Design review of an antibody Fv against a Bacillota HMA domain

The target was an HMA (heavy-metal-associated) domain-containing protein from Bacillota, and the sequence used may be one domain of it.

Target sequence: MLKITVQVDGMMCGMCEAHVNDAVRKAFPVKKVTSSHSKGQTVILTENDIDEGALSAAINATGYAVNAVSKEPYEKKGLFHR

Starting heavy and light variable domains: VH: DVQLQESGPSLVKPSQTLSLTCSVTGDSSSIYSSSWIRKFPGNRLEYMGYVLKTGKTFYNPSLKSRISITRDTSKNQYYLDLNSVTTEDTATYYCANRRFVYWGQGTLVTVSA VL: DIVLTQSPATLSVTPGNSVSLSCRASQSIGEDLHWYQQKSHESPRLLIKYASELMSGIPSRFSGSGSGTDFTLSINSVETEDFGMYFCQQHYSPIFTFGGGTKLEIK

The predicted pose of the binder on its target:
């Protein structure tokens, strides 16, 4: 599983987080997406990699700005599943 | 290390357009947006709207088509236009950044015949 | 619109005593609430962001608590410099509404 962290500028409110999350879910088959306007980031958990350019375009289309994308391997902490 | 300052007329006649400028100086590379807030006589604060560096805007529905917030990124300036003003638009007008950490000093605008 | 109701409207206190100011939201806003102080002829000053995060440079006698609909700003041992207006503001909806304010004045 892959954890993608996106630095996002312009999310000014709690409802803005839902807007970004919905844009990501509409464009990609992600397992989980969360956004934080206080941290200025969107975190995506996905089993399939996502092209950085496509991800940035989907989020930029909301009118917020993607400043950085980072990816790392992710294992669900604290659970024995499978 | 970041400063915001409002400028514009202090007196505007009813039915005219109120036009204000917010100038950003100092380390302005971290400023992403400008918000406009006004304080009425009697200490009531009203959030008016914002513009992001991307040009995305949000306006308070109570101001609807009367408000326009724009920017000139080359000048580090943000602009408020409020059309068709009445005496009820008399207030102190502030600009602030998106986190409301930096505020201008405020400018009193009186709408009077 | 999200309505913020601040109470009391005026709070008279002797310096050295502690006070609490209330802000109630008309719907849940999570922790998306900020507190401001505004003294006469000054711009608002952000004291607390996100209900409880004290801003750098703000004295530790200020604190915030709450989530959802009920929020409190507390001032432990009020000092003479603390008198003025206090406003809450919600950041859940993009119409960042303010409360009506509480005036803190000397008794």
């Amino acid at each position: 599983m892959l954890k993608i962290t996106v630095q996002v500028d312009g999310m000014m409110c709690g409802m803005c987080e839902a807007h970004v999350n919905d844009a990501v879910r509409k464009a990609f088959p992600v397992k989980k997406v969360t956004s934080s306007h206080s941290k200025g980031q969107t975190v995506i958990l996905t089993e399939n990699d996502i092209d950085e350019g496509a991800l940035s375009a989907a989020i930029n289309a909301t009118g917020y700005a993607v400043n950085a994308v980072s990816k790392e391997p992710y294992e669900k902490k604290g659970l024995f599943h499978r | 290390d970041v400063q915001l300052q409002e400028s514009g007329p202090s007196l505007v006649k009813p039915s005219q357009t109120l036009s204000l400028t917010c100038s950003v100086t100092g380390d302005s590379s971290s400023i992403y947006s400008s918000s406009w807030i006004r304080k009425f006589p009697g200490n009531r604060l009203e959030y008016m709207g914002y513009v992001l560096k991307t040009g995305k805007t949000f306006y308070n529905p109570s101001l609807k088509s009367r408000i326009s917030i724009t920017r000139d990124t080359s000048k580090n300036q943000y602009y408020l236009d409020l059309n068709s003003v009445t005496t009820e638009d008399t207030a102190t007008y502030y600009c602030a950044n998106r986190r409301f950490v930096y505020w201008g000093q405020g400018t009193l605008v009186t709408v009077s015949a | 619109d999200i309505v913020l109701t601040q109470s009391p409207a005026t709070l008279s206190v002797t310096p050295g005593n502690s006070v609490s100011l209330s802000c109630r939201a008309s719907q849940s806003i999570g922790e998306d609430l900020h507190w401001y102080q505004q003294k006469s002829h000054e711009s608002p000053r952000l004291l607390i962001k996100y209900a409880s995060e004290l801003m750098s440079g703000i004295p530790s006698r200020f604190s915030g608590s709450g989530s959802g609909t009920d929020f409190t700003l507390s001032i432990n041992s009020v000092e003479t410099e603390d008198f003025g207006m206090y406003f809450c503001q919600q950041h859940y909806s993009p119409i960042f509404t303010f409360g009506g304010g509480t005036k803190l004045e000397i008794k």

The site centred on the target's stretch from Asp9 to Glu17, where a strand ran through a loop bearing Met12 and Cys13 into a helix bearing Gly14 and Met15. It also took in His37, Ser38 and Thr62 to Ala65. Residues are numbered sequentially along each chain, not by an antibody scheme. Every structure and binding outcome described here came from computation, not experiment.

In the starting design, the heavy chain covered target Asp9, Gly10, Met12 and Thr62 to Ala65. The light chain's third loop lay along target Met12 to Met15, and its other two loops reached the area around His37.

The first candidate combined heavy arginine 99 to lysine with light histidine 91 to aspartate, and it was predicted to outperform the starting design. Light residue 91 kept its backbone hydrogen bond to target Gly14, a bond that needs no particular side chain. Heavy Arg99 had grazed target His37 and Ser38, whereas the lysine grazed only Ser38. Nearby, light Asp32 gained packing against target His37. A better fit around that histidine may have helped, though neither mutation could be credited alone. Both were carried forward, and this design became the reference, meaning the best design so far.

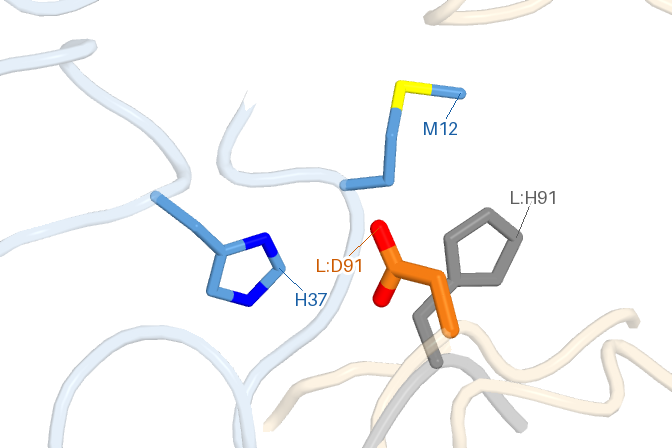
Light histidine 91 to aspartate beside target Met12 and His37, with the old side chain in gray, the new one in orange and target residues in blue. Here and below, any dashes link polar atoms that lie close in one sampled model; some don't hold up in repeat predictions, and the text doesn't count them.

Engineered into the reference, light proline 94 to leucine loosened predicted binding. The proline had rested against target Cys13, and the leucine reached both Cys13 and Cys16, but light Asp32 lost its packing on target His37. Proline restricts the backbone, so the loop shape it supported may have been worth more than the added reach. The mutation was dropped.

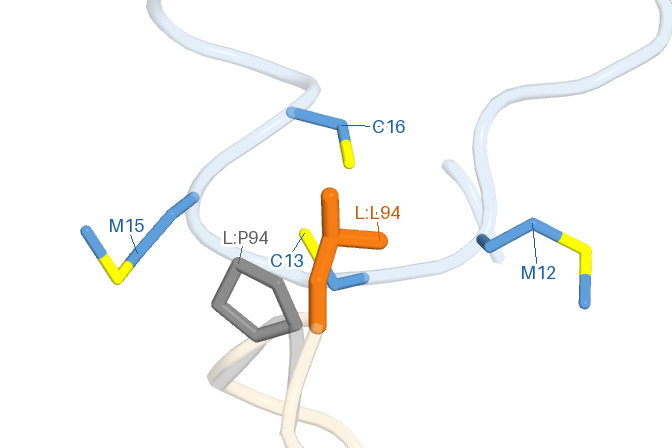
Light proline 94 to leucine, with target Met12, Cys13, Met15 and Cys16.

For the candidate with heavy arginine 98 to histidine, heavy lysine 99 to aspartate and light phenylalanine 96 to leucine, predicted affinity fell far below that of the reference. Heavy Arg98 and light Phe96 had both lain against target Met12, while heavy Lys99 had brushed Ser38. The new complex could not be modelled reliably, so its contacts were unknown. Shortening two partners of Met12 while reversing a nearby charge was a plausible cause. The reference stood.

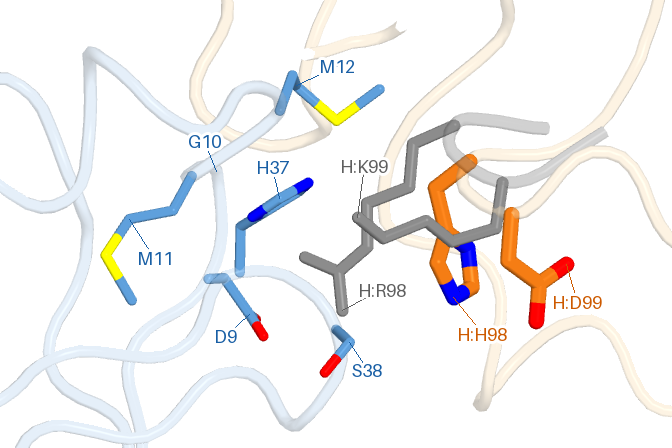
Heavy arginine 98 to histidine and lysine 99 to aspartate, with target Asp9 to Met12, His37 and Ser38.

Heavy lysine 56 to alanine, light tyrosine 50 to histidine and light serine 93 to arginine together seemed to leave computed affinity much lower. In the reference, heavy Lys56 had hydrogen-bonded to the backbone of target Thr62 and touched Gly63. Light Tyr50 had covered target His37 and Ser38, and light Ser93 had skimmed Cys13 and Met15. No dependable binding arrangement emerged. The mutations may have weakened both flanks of the site or crowded its centre, and none was kept.

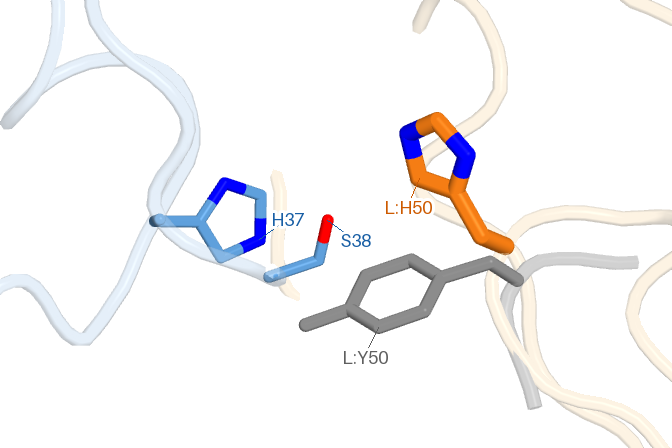
Light tyrosine 50 to histidine, with target His37 and Ser38.

In the modelled complex, heavy serine 33 to arginine with light tyrosine 92 to glycine was a strongly affinity-reducing change. Light Tyr92 had held target Gly14 and Met15 through both packing and backbone hydrogen bonds, and heavy Ser33 had sat at the edge of Met12. The candidate could not be placed on the target with confidence. Glycine removes the ring and frees the backbone, while arginine may have been too large beside Met12, so either could have done the harm. Both were discarded.

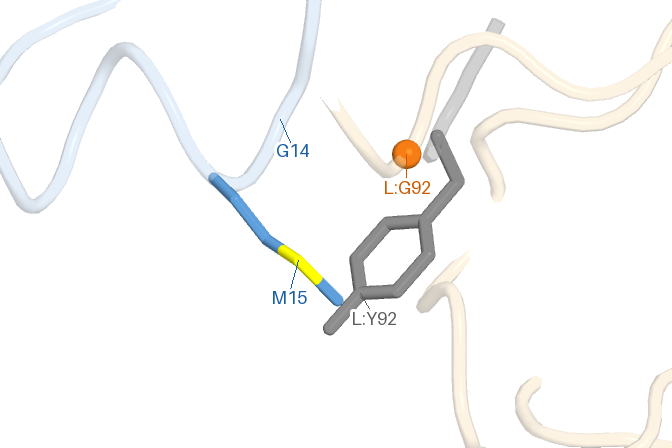
Light tyrosine 92 to glycine, with target Gly14 and Met15.

Light phenylalanine 96 to isoleucine, compared with the reference, was predicted to reduce affinity. The phenylalanine had packed against target Met12, but the isoleucine made no lasting contact, and heavy Arg98 lost its hold on Met12 as well. Methionine packs well against aromatic rings, and a shorter, branched side chain apparently could not fill the same space. Phe96 was retained.

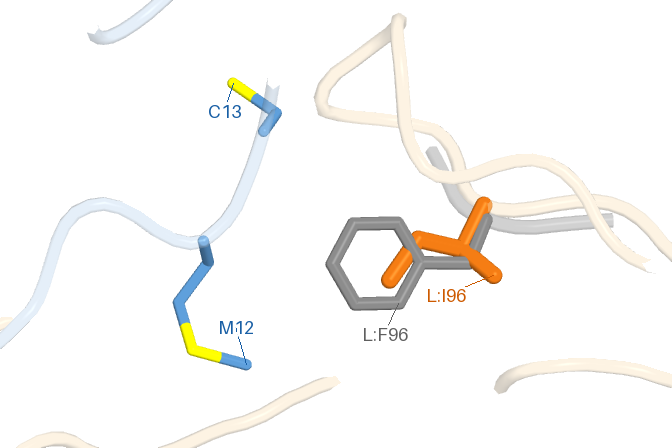
Light phenylalanine 96 to isoleucine, with target Met12 and Cys13.

Heavy serine 34 to isoleucine, heavy arginine 98 to leucine and light glycine 30 to arginine were assessed together, and the candidate outperformed the reference in the prediction. Light Gly30 had made no steady contact, whereas the arginine formed a salt bridge with target Glu17. Heavy Leu98 stayed against target Met12, and heavy residue 34 had no regular contact in either form. The new charge pair was the most visible explanation, although it was not tested alone. All three mutations entered the reference.

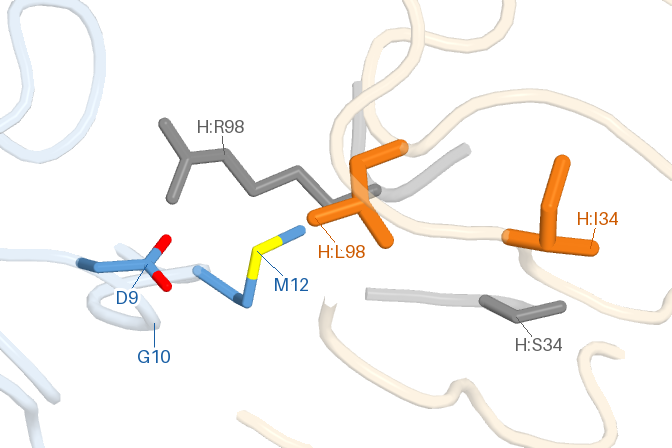
Heavy arginine 98 to leucine and serine 34 to isoleucine, with target Asp9, Gly10 and Met12.

Introduced into that reference, heavy leucine 98 to glutamine tightened predicted binding. Both side chains packed against target Met12, and the gains appeared around them: heavy Tyr32 now reached target Gly10, and light Phe96 reached Cys13. Glutamine is slimmer than leucine and has a polar tip, which may have suited a spot near both Met12 and the charged Asp9 and let its neighbours settle closer. This candidate became the reference.

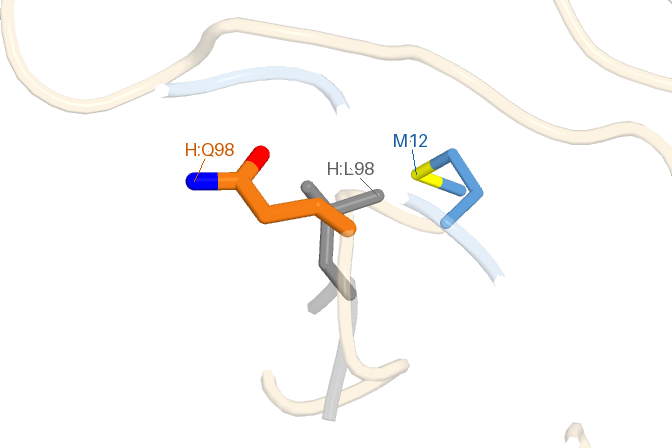
Heavy leucine 98 to glutamine, with target Met12.

For the candidate carrying heavy tyrosine 32 to asparagine and heavy glutamine 98 to lysine, expected affinity fell relative to the reference. Lys98 kept the contact with target Met12 and added a salt bridge to Asp9. Asn32 still touched target Asp9 but lost the tyrosine's contact with Gly10. The salt bridge evidently did not make up for the loss of the ring, the glutamine or both, and the reference was unchanged.

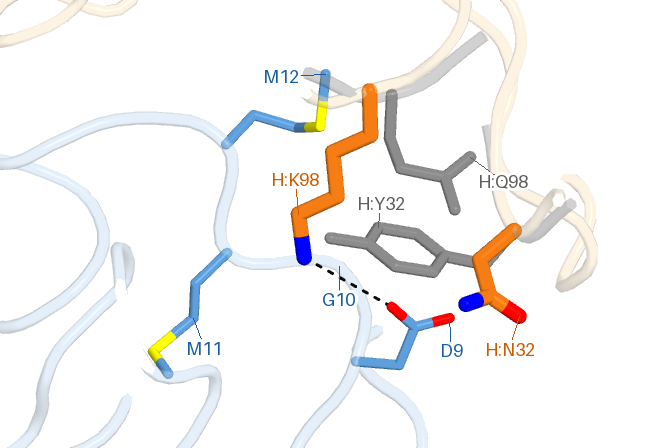
Heavy tyrosine 32 to asparagine and glutamine 98 to lysine, with target Asp9, Gly10, Met11 and Met12.

It appeared that light tyrosine 50 to histidine with light aspartate 91 to phenylalanine left predicted affinity far lower. His50 only brushed target His37 and Ser38, where the tyrosine had packed. Phe91 kept the backbone bond to target Gly14 and gained contact with His37, but heavy Ser33 and Leu52 both lost their packing on target Met12. Losses on the other chain suggested that the Fv had shifted on the site. Neither mutation was kept.

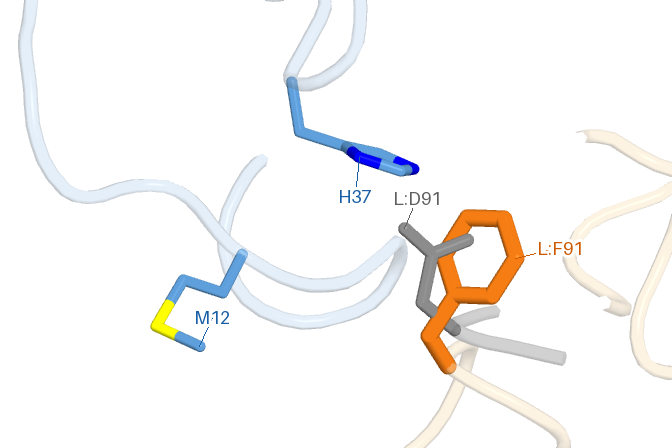
Light aspartate 91 to phenylalanine, with target Met12 and His37.

Tried again in the current reference, light proline 94 to leucine was an affinity-reducing change in the model. The proline had contacted target Cys13 and Met15. Leucine exchanged Met15 for Cys16, and light Phe96 lost its contact with Cys13. The same outcome in two backgrounds pointed to a local preference for proline, which stayed.

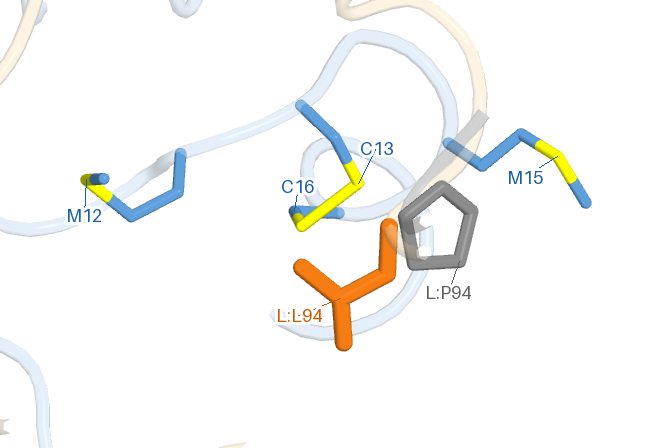
Light proline 94 to leucine, shown among target Met12, Cys13, Met15 and Cys16.

The combination of heavy phenylalanine 100 to leucine, light arginine 30 to tyrosine and light proline 94 to leucine was predicted to reduce affinity greatly. Light Tyr30 gave up the salt bridge to target Glu17 and merely grazed Arg82, while light Leu94 kept Cys13 but lost Met15. Heavy residue 100 had no steady target contact before or after. Light Tyr50 and Asp91 gained hydrogen bonds to target His37, but heavy Tyr32 left Gly10, and heavy Ser33 and Leu52 left Met12. The new bonds seemed a poor exchange for these losses, and the candidate was set aside.

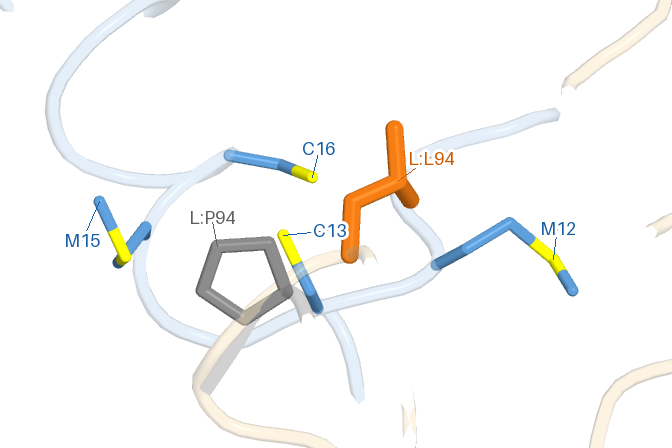
Light proline 94 to leucine in this candidate, with target Met12, Cys13, Met15 and Cys16.

Light tyrosine 92 to glutamine was assessed with light proline 94 to leucine, and the candidate was predicted to underperform the reference by a wide margin. Gln92 preserved the backbone hydrogen bonds to target Gly14 and Met15 but not the ring's packing against them. Leu94 also lost Met15, although light Ser93 gained contact with it. The drop exceeded that for Leu94 alone, suggesting that the tyrosine ring mattered beyond its backbone bonds. The reference was retained.

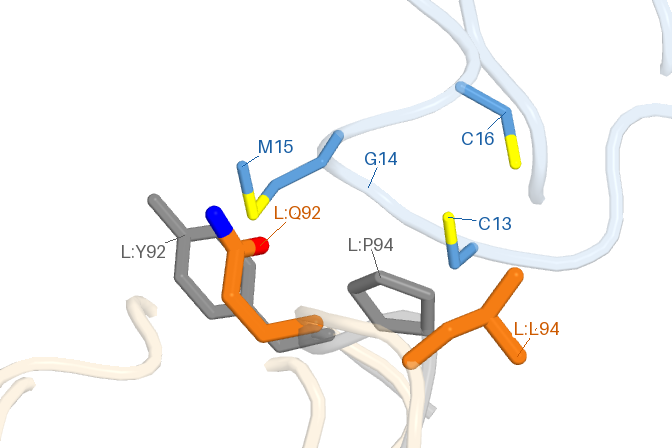
Light tyrosine 92 to glutamine and proline 94 to leucine, with target Cys13, Gly14, Met15 and Cys16.

Built into the reference, heavy tyrosine 32 to lysine and light arginine 30 to glycine sharply loosened modelled binding. Heavy Lys32 packed against target Asp9 and formed a salt bridge with it, but no longer covered Gly10. Light Gly30 could not replace the bridge to target Glu17. The two charge pairs were apparently not interchangeable, though the cost could not be separated from that of losing the tyrosine. Neither mutation was carried forward.

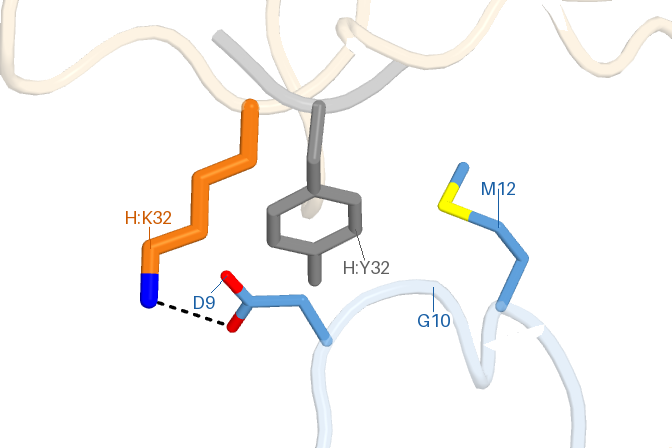
Heavy tyrosine 32 to lysine, with target Asp9, Gly10 and Met12.

For the light proline 94 to serine candidate, predicted affinity fell relative to the reference. Serine made only a glancing contact with target Cys13, where proline had fitted against Cys13 and Met15. Since a small polar residue and a larger hydrophobic one had both fared worse, proline's compact shape and backbone constraint were the likely advantages. The mutation was not adopted.

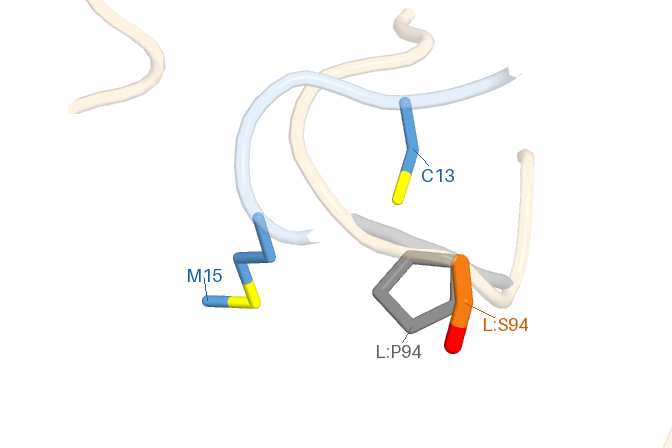
Light proline 94 to serine, with target Cys13 and Met15.

The best design overall was the reference established by heavy leucine 98 to glutamine. It differed from the start by heavy Ile34, Gln98 and Lys99 and light Arg30 and Asp91. It was predicted to bind far better than the starting design, with moderate confidence in the modelled interface.

Final sequences: VH: DVQLQESGPSLVKPSQTLSLTCSVTGDSSSIYSISWIRKFPGNRLEYMGYVLKTGKTFYNPSLKSRISITRDTSKNQYYLDLNSVTTEDTATYYCANQKFVYWGQGTLVTVSA VL: DIVLTQSPATLSVTPGNSVSLSCRASQSIREDLHWYQQKSHESPRLLIKYASELMSGIPSRFSGSGSGTDFTLSINSVETEDFGMYFCQQDYSPIFTFGGGTKLEIK

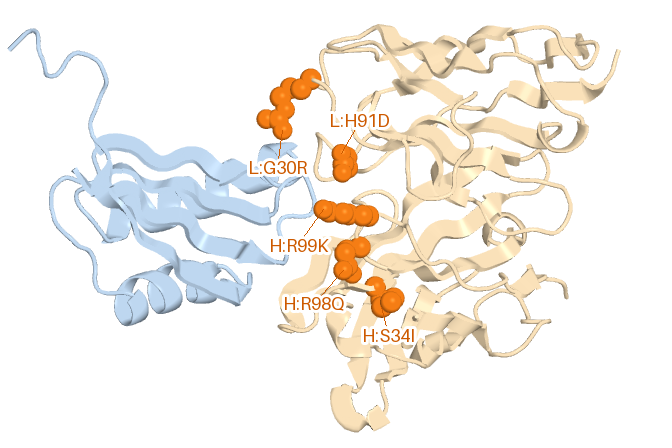
The whole final complex, with the target in pale blue, the binder in pale orange and the side chains that differ from the start as orange spheres.

The predictions favored a binder that surrounded target Met12 with uncharged side chains, here heavy Ser33, Tyr50, Leu52 and Gln98 and light Phe96. Single mutations supported glutamine over leucine at heavy 98, phenylalanine over isoleucine at light 96, and proline over leucine or serine at light 94, against target Cys13 and Met15. Evidence from combined mutations favored tyrosine at light 92 over target Gly14 and Met15, tyrosine at heavy 32 over Asp9 and Gly10, and arginine at light 30 to pair with Glu17. The backbones of light 91 and 92 bonded to the start of the target helix. On the flanks, light Asp32, light Tyr50 and heavy Lys99 held the target's His37 and Ser38 patch, while heavy Thr54 and Lys56 lay over the Gly63 and Tyr64 loop.

The predictions went against candidates that replaced the contacting aromatic residues or light Pro94. Large side chains at heavy 33 and light 91 or 93 were also suspect, though they were tried only alongside other mutations. New salt bridges to target Asp9 and extra hydrogen bonds to His37 did not rescue candidates that gave up packing around Gly10 or Met12.